A surface of small side chains and exposed backbone poses a chemical problem: a binder must shield shallow nonpolar patches from water while satisfying the polar groups between them. The target here, a DUF3168 domain-containing protein from Oceanibaculum, presents such a site, where an alanine-rich helix lies beside strands and loops. All structures and binding outcomes described below are computed predictions, and none comes from an experiment.

The target sequence is: MEQALAAWLLAQLPVAAILGARLYPLVLPQEGQLPAATYQRIGADIEYDLDGPAGLERPLVQIDCWGSSFADARGLAGAIRDALHGYAGPMGDVTVQRIIIEREADEYEAETQLYRCGADYRISVST

The starting binder, a nanobody, is: EVQLVESGGGLVQAGGSLRLSCVASGITISDNILAWYRQPPGNERDWVATIFSSSTYYADSVKGRFTVSRDNAKNTLYLQMNSLEPEDTATYYCWDNDYDIWGQGTLVTVSS

Here is the predicted structure of the unmutated complex.
């Protein structure tokens, strides 16, 4: 799911205009350009009925947007949220039914001197 | 050693076609997010196309003219470029998102 989301985001013009190719699994590269984003799957709920799996999954994907200023990190996070808000349809080999933001958090990381605007997206998909 | 090596660039007249190849070594690309980018002379690198699994995505400027594909048996990414225009002149780069590696680039020049 998270790779399908990443490939889809790279193709969204308002996101790509800010992000370029700076979308990375899990961790930022050292000395990479900013703003940039990381993505990771942090869980999934699998829907079951009385007789087994119902074929519906709700993966949770964390997207963190990183910038040398809050405005840069927030601008990228906003573009990503706007692209995902209200989207239902094909995404890779799955069909997205609904996307919910379950959590948002903004932080300054003193060790790296970077701003982070993070969101957890709950993505309901049918297989 | 992990690397991507592009080939197939060259000089072509407007309306012509080229097929670019990107051969991966040291990694298997079959399940990776792969993309083509291009850098026109004196400009920034622009997105061209992305492939993941069976899904393909294209920049509006190349839709209907360019096709991205992958041959997993040959560990190779392709870009078929048809109906080339002078504005397609650029150095073309392949990129693997999973490993964050780029090829060296291959130059495509489209003359009028």
């Amino acid at each position: 799911m998270e790779q399908a989301l990443a490939a889809w985001l790279l193709a969204q013009l308002p996101v790509a205009a800010i992000l370029g190719a700076r979308l990375y699994p899990l961790v930022l590269p050292q000395e990479g350009q900013l703003p940039a984003a990381t993505y990771q799957r942090i869980g999934a709920d699998i829907e079951y009925d009385l007789d087994g799996p119902a074929g519906l999954e709700r993966p949770l994907v964390q997207i963190d947007c990183w910038g040398s200023s809050f405005a840069d990190a927030r601008g990228l996070a906003g573009a990503i949220r706007d692209a995902l808000h209200g989207y239902a349809g094909p995404m890779g080999d799955v069909t997205v039914q609904r996307i919910i933001i379950e959590r948002e958090a903004d932080e300054y990381e003193a060790e790296t001197q970077l701003y982070r605007c993070g969101a957890d997206y709950r993505i309901s998909v049918s297989t | 050693e992990v690397q991507l090596v592009e080939s197939g660039g060259g000089l072509v007249q407007a309306g012509g076609s080229l097929r670019l190849s990107c051969v991966a070594s040291g990694i298997t690309i079959s399940d990776n997010i792969l993309a083509w980018y291009r850098q026109p002379p004196g400009n920034e690198r622009d997105w061209v196309a992305t492939i993941f699994s069976s899904s393909t995505y294209y920049a509006d400027s190349v839709k209907g003219r360019f096709t991205v594909s992958r041959d997993n048996a040959k560990n190779t990414l392709y870009l078929q470029m048809n109906s080339l225009e002078p504005e397609d002149t650029a150095t073309y780069y392949c990129w693997d998102n999973d490993y964050d590696i780029w090829g060296q680039g291959t130059l495509v020049t489209v003359s009028s």

Residues are numbered sequentially along each chain, not by an antibody scheme. Initially, the binder's I33 in CDR1 and F52 and Y57 in CDR2 cover the helix, while CDR2 serines reach target loop residues G92 and D93. CDR3 meets the target's Q3, L10, A21, L23, Y24 and Y39. Each mutant is made from the running best and compared with it, and substitutions always refer to the binder.

## Mutant 1: S55->N

S55->N ranks far worse than the starting design. The CDR2 serine hydrogen-bonds to the backbone of target G92, whereas the asparagine mutant cannot be placed reliably on the target. A larger, branched side chain may fit poorly so close to the loop.

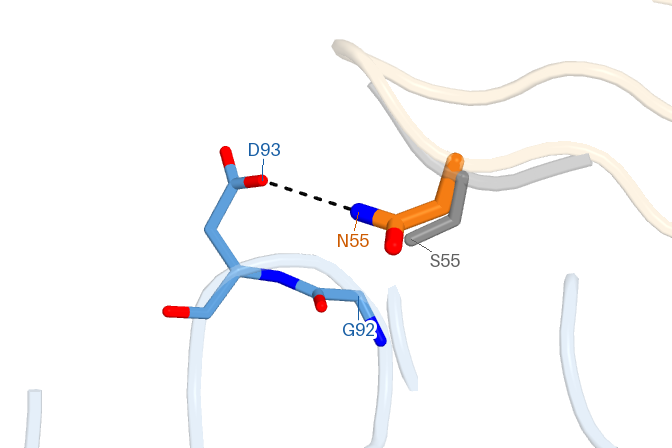
S55->N is shown near target G92 and D93, with the old side chain in gray, the new one in orange and target residues in blue. Each close-up shows one of several predicted models, with close polar atoms joined by dashes; the description keeps to bonds found in a majority of the models.

## Mutant 2: D100->R

With D100->R, the nanobody is predicted to bind worse. The CDR3 aspartate rests against target Y24, and with arginine no dependable binding geometry emerges. Length and charge change together, so either could be responsible.

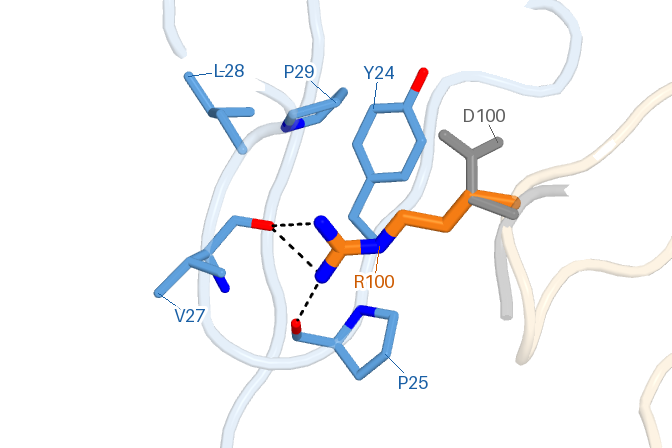
D100->R is shown with target Y24, P25, V27, L28 and P29.

## Mutant 3: Y57->K

Y57->K makes binding far less likely, by the model. The tyrosine lies across A7, W8 and A11 of the target helix, while the mutant's placement is uncertain. A flexible, charged lysine probably cannot replace a broad ring over this nonpolar patch.

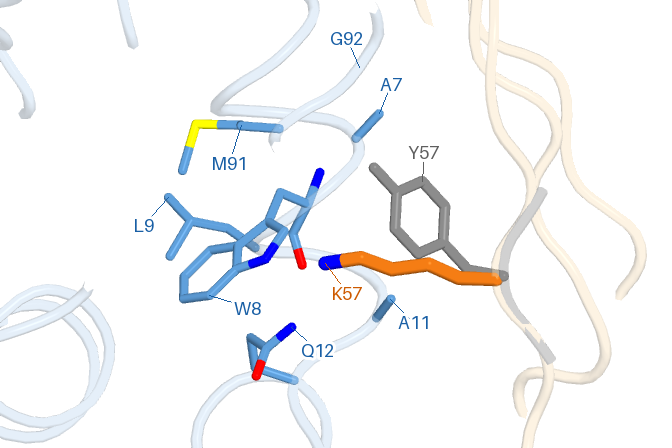
Y57->K is overlaid on the earlier design's pose, near target A7, W8, A11 and G92.

## Mutant 4: F52->S

The F52->S mutant ranks far worse. Phenylalanine covers target Q3, A4 and A7, and without it the model settles on no convincing complex. Alanines leave a helix surface accessible to a large partner, and serine is probably too short and polar to cover it.

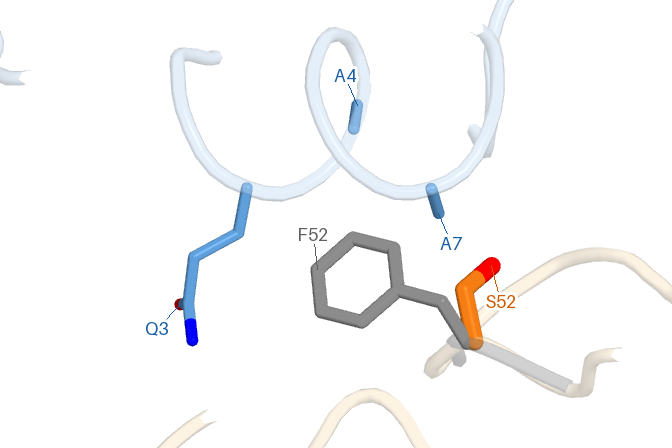
F52->S is superimposed on the earlier design's pose, beside target Q3, A4 and A7.

## Mutant 5: S55->Q

Predicted binding is worse with S55->Q. Glutamine preserves the hydrogen bond to the backbone of target G92 and also presses against that residue, so the contacts do not explain the decline. Holding a longer, flexible side chain still may carry a cost.

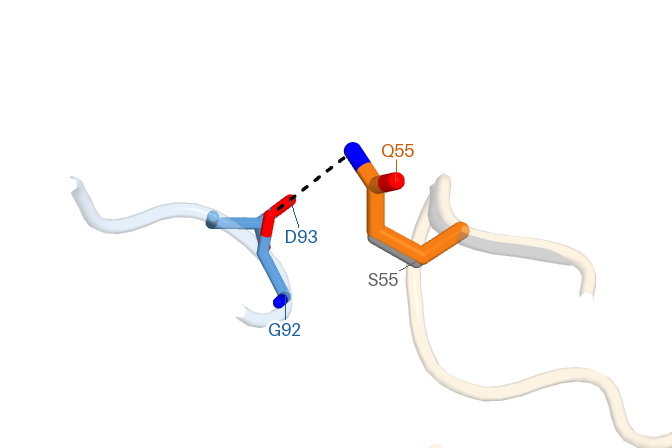
S55->Q appears beside target G92 and D93.

## Mutant 6: T50->A

T50->A is far less likely to bind, by the model. This CDR2 threonine only grazes target A7, yet the alanine mutant has no reliable docked arrangement. So light a contact hardly explains the loss; threonine may also support neighbouring binder side chains.

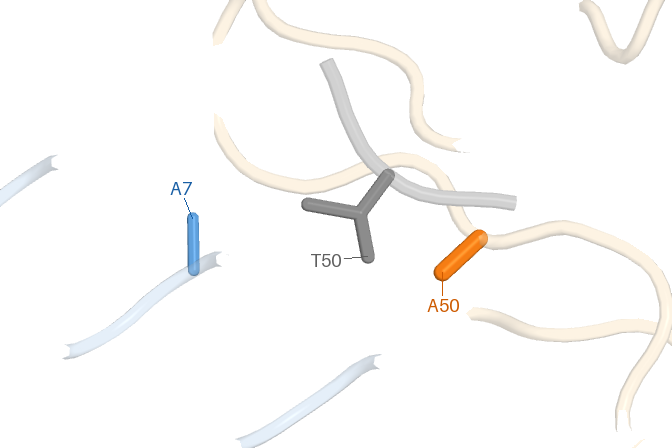
T50->A is shown with target A7.

## Mutant 7: F52->Y

F52->Y ranks better and becomes the running best. Tyrosine covers the same target residues as phenylalanine, Q3, A4 and A7, so no new contact accounts for the gain. Its hydroxyl may suit a partly exposed position while the ring preserves the fit.

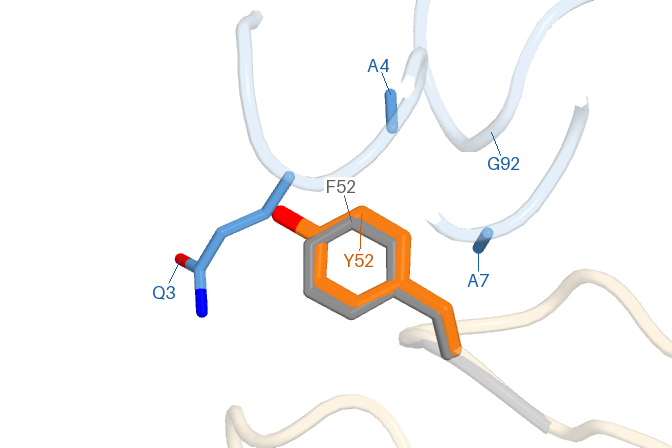
F52->Y is shown among target Q3, A4, A7 and G92.

## Mutant 8: S55->R

Added to the design carrying Y52, S55->R ranks far worse. Serine here both touches target G92 and hydrogen-bonds to its backbone, but arginine leaves the complex poorly defined. As with asparagine and glutamine, extra bulk beside this loop is a plausible cause.

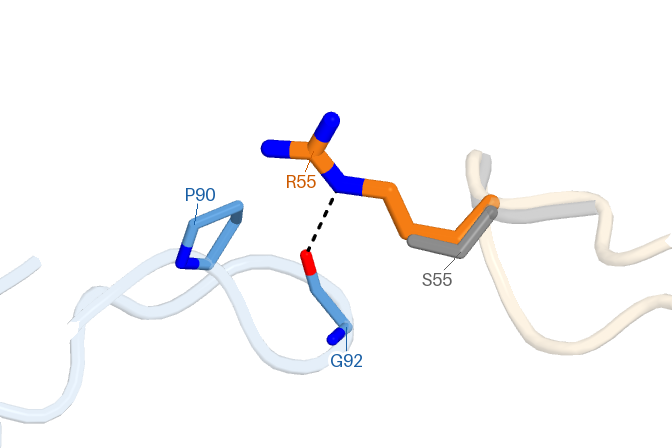
S55->R appears with target P90 and G92.

## Mutant 9: S30->E

S30->E leaves the ranking essentially unchanged and is not kept. Neither side chain at this CDR1 position makes a lasting contact with the target, so the added charge probably stays in water.

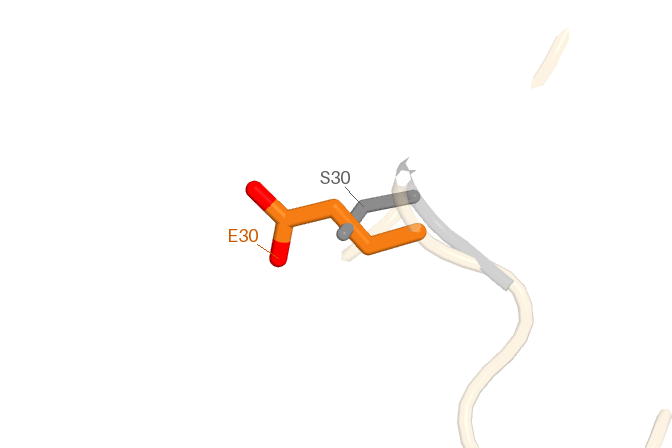
S30->E is shown with no target residue near enough to be drawn.

## Mutant 10: S53->K

The S53->K mutant is predicted to bind about as well as the running best, which stays in place. In CDR2, serine's hydrogen bond to target D93 gives way to a salt bridge and close contact from lysine, while binder S54 loses its hydrogen bond to D93. These gains and losses may cancel, particularly as exposed charges are already well solvated.

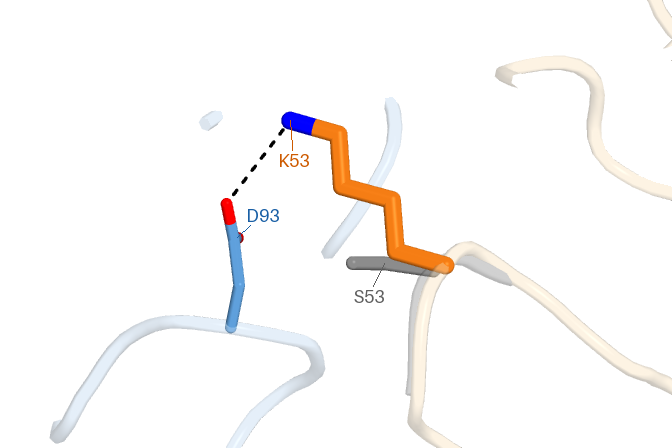
S53->K is shown beside target D93.

## Mutant 11: W95->I

W95->I ranks worse. The CDR3 tryptophan sits against target L10 and A21, whereas isoleucine only brushes A21, and binder N97 loses its hydrogen bond to target Y39. Hydrophobicity alone seems insufficient: the indole's reach may both fill this space and steady a nearby polar contact.

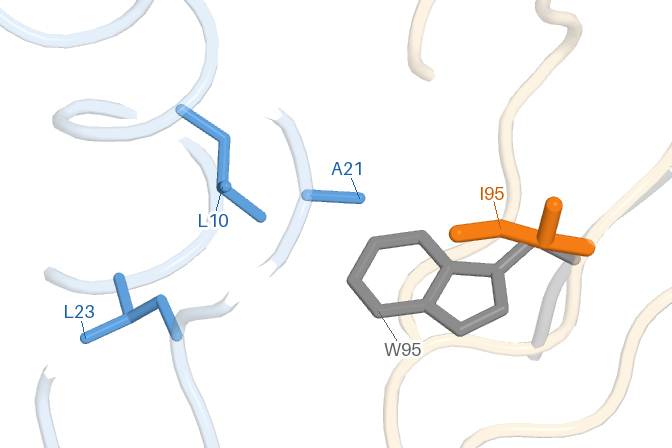
W95->I appears with target L10, A21 and L23.

## Mutant 12: D98->Y

Binding is about equally likely with D98->Y, by the model, and the substitution is not carried forward. Aspartate's hydrogen bond to target Q3 is replaced by a glancing contact between tyrosine and target P25. This suggests that the bond from CDR3 to Q3 contributes little on balance.

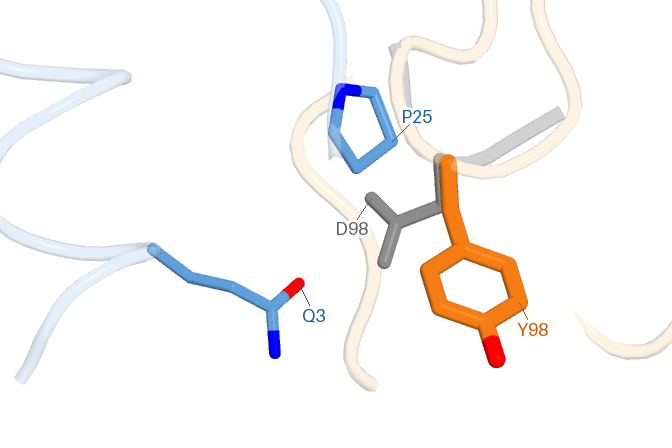
D98->Y is shown with target Q3 and P25.

## Mutant 13: N97->V

N97->V is predicted to bind far worse. The CDR3 asparagine hydrogen-bonds to the backbone of L23 and to Y39, both in target strands, and the valine mutant finds no trustworthy orientation. Valine's side chain can neither donate nor accept hydrogen bonds, so it probably leaves these groups without partners.

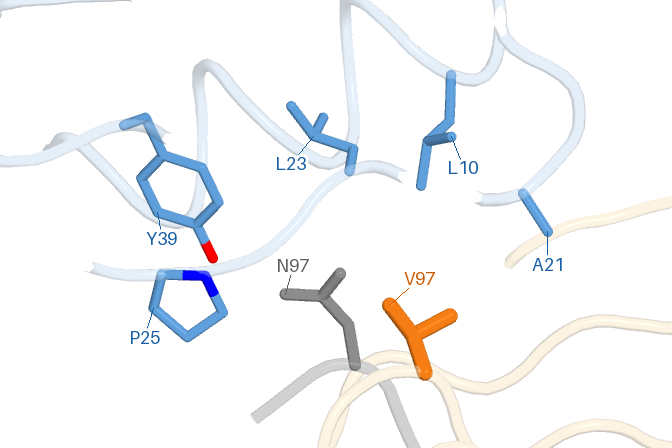
N97->V is shown among target L10, A21, L23, P25 and Y39.

## Mutant 14: D100->Q

The design ranks worse with D100->Q. Glutamine retains the contact with target Y24 and adds a hydrogen bond to the backbone of target L23, while binder W47 gains contact with target L13. However, binder S53 and S54 lose their hydrogen bonds to target D93, and binder W95 parts from target L10. The longer side chain may shift the nanobody, making a local gain at a cost elsewhere.

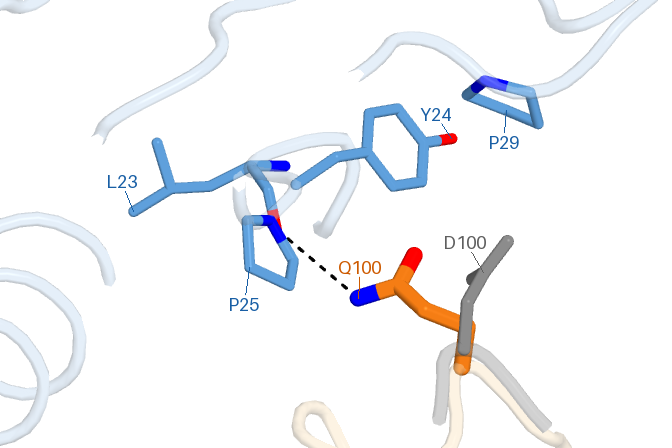
D100->Q appears with target L23, Y24, P25 and P29.

## Mutant 15: Y52->Q

By the model, Y52->Q is far less likely to bind. The ring over target Q3, A4 and A7 is removed, and the binding mode becomes uncertain. Together with the serine result, this suggests that a polar side chain cannot stand in for a flat aromatic face.

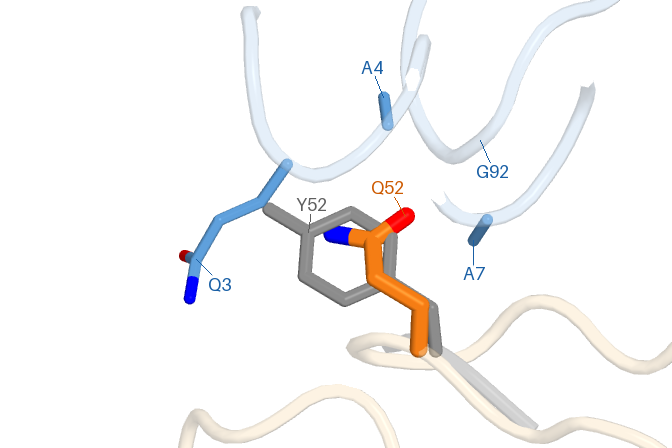
Y52->Q is shown near target Q3, A4, A7 and G92.

## Mutant 16: D100->N

D100->N is predicted to bind better and joins Y52 in the running best. Asparagine lies against target Y24 just as aspartate does, so the contacts alone give no explanation. Since arginine and glutamine both fare worse, the benefit may come from removing the charge while keeping aspartate's size.

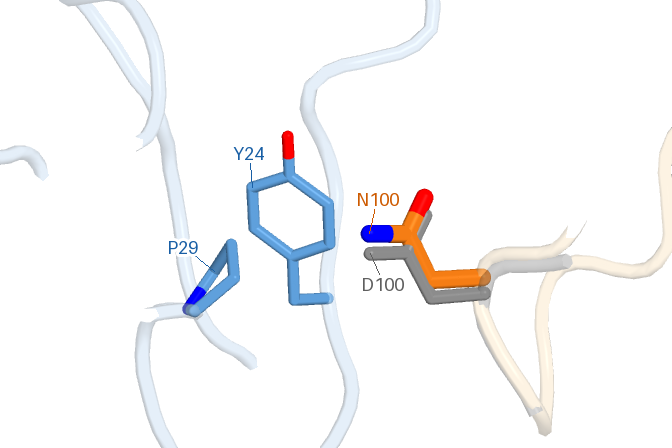
D100->N is shown with target Y24 and P29.

## Mutant 17: I33->L

I33->L ranks far worse. Isoleucine fits against Q3, A6 and A7 on the target helix, but with leucine the nanobody cannot be positioned with confidence. Because these side chains are isomers of similar hydrophobicity, the position of the branch probably matters.

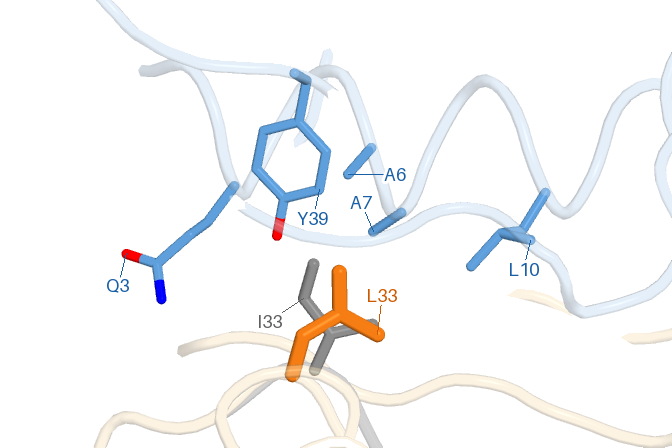
I33->L appears among target Q3, A6, A7, L10 and Y39.

## Mutant 18: S55->A

With S55->A, binding is more likely, by the model, and this mutant becomes the running best. Alanine gives up the hydrogen bond to the backbone of target G92 but stays against that residue, and binder S53 gains close contact with target D93. A compact fit seems to matter more here than the bond, and a methyl group is cheaper to remove from water than a hydroxyl.

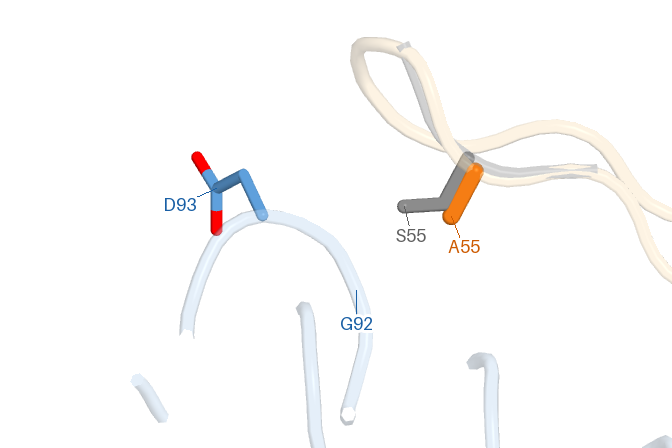
S55->A is shown beside target G92 and D93.

## Mutant 19: Y52->W

Predicted binding is far worse with Y52->W. Tyrosine lies over target Q3, A4 and A7, whereas tryptophan yields no well-defined complex. Aromatic character is apparently not enough, and the fused rings may be too large for the space.

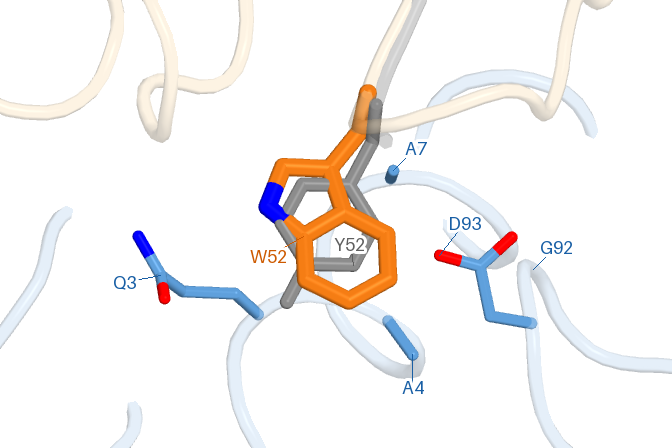
Y52->W appears with target Q3, A4, A7, G92 and D93.

## The resulting design

The best design overall carries F52->Y/S55->A/D100->N. It ranks far better than the start, and its interface is predicted with confidence.

Its sequence is: EVQLVESGGGLVQAGGSLRLSCVASGITISDNILAWYRQPPGNERDWVATIYSSATYYADSVKGRFTVSRDNAKNTLYLQMNSLEPEDTATYYCWDNDYNIWGQGTLVTVSS

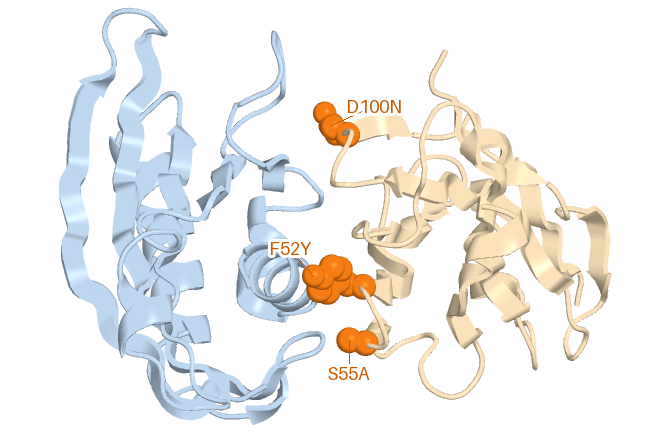
The whole final complex is shown with the target in pale blue, the binder in pale orange and the side chains of F52->Y/S55->A/D100->N as orange spheres.

Against the target helix, the predictions favor closely fitted nonpolar surfaces: isoleucine at binder position 33, threonine at 50, a single aromatic ring at 52, preferably tyrosine, and tyrosine at 57. In the final design Y57 also hydrogen-bonds to the backbone of target G92, beside which binder position 55 does best as alanine. Framework residues complete the cover, W47 on target A11 and Y37 and W102 on target A21, although no substitution tests them.

In CDR3, the predictions favor tryptophan at 95 to span target L10 and A21, asparagine at 97 to hydrogen-bond with target L23 and Y39, and a short, neutral amide at 100 against target Y24. Binder positions 30, 53 and 98 each tolerate the substitution tried, without gain. The changes to avoid, by the model, are enlarging 55, lengthening 100, removing or expanding the ring at 52, replacing the rings at 57 or 95, trimming 50, moving the branch at 33 and making 97 nonpolar.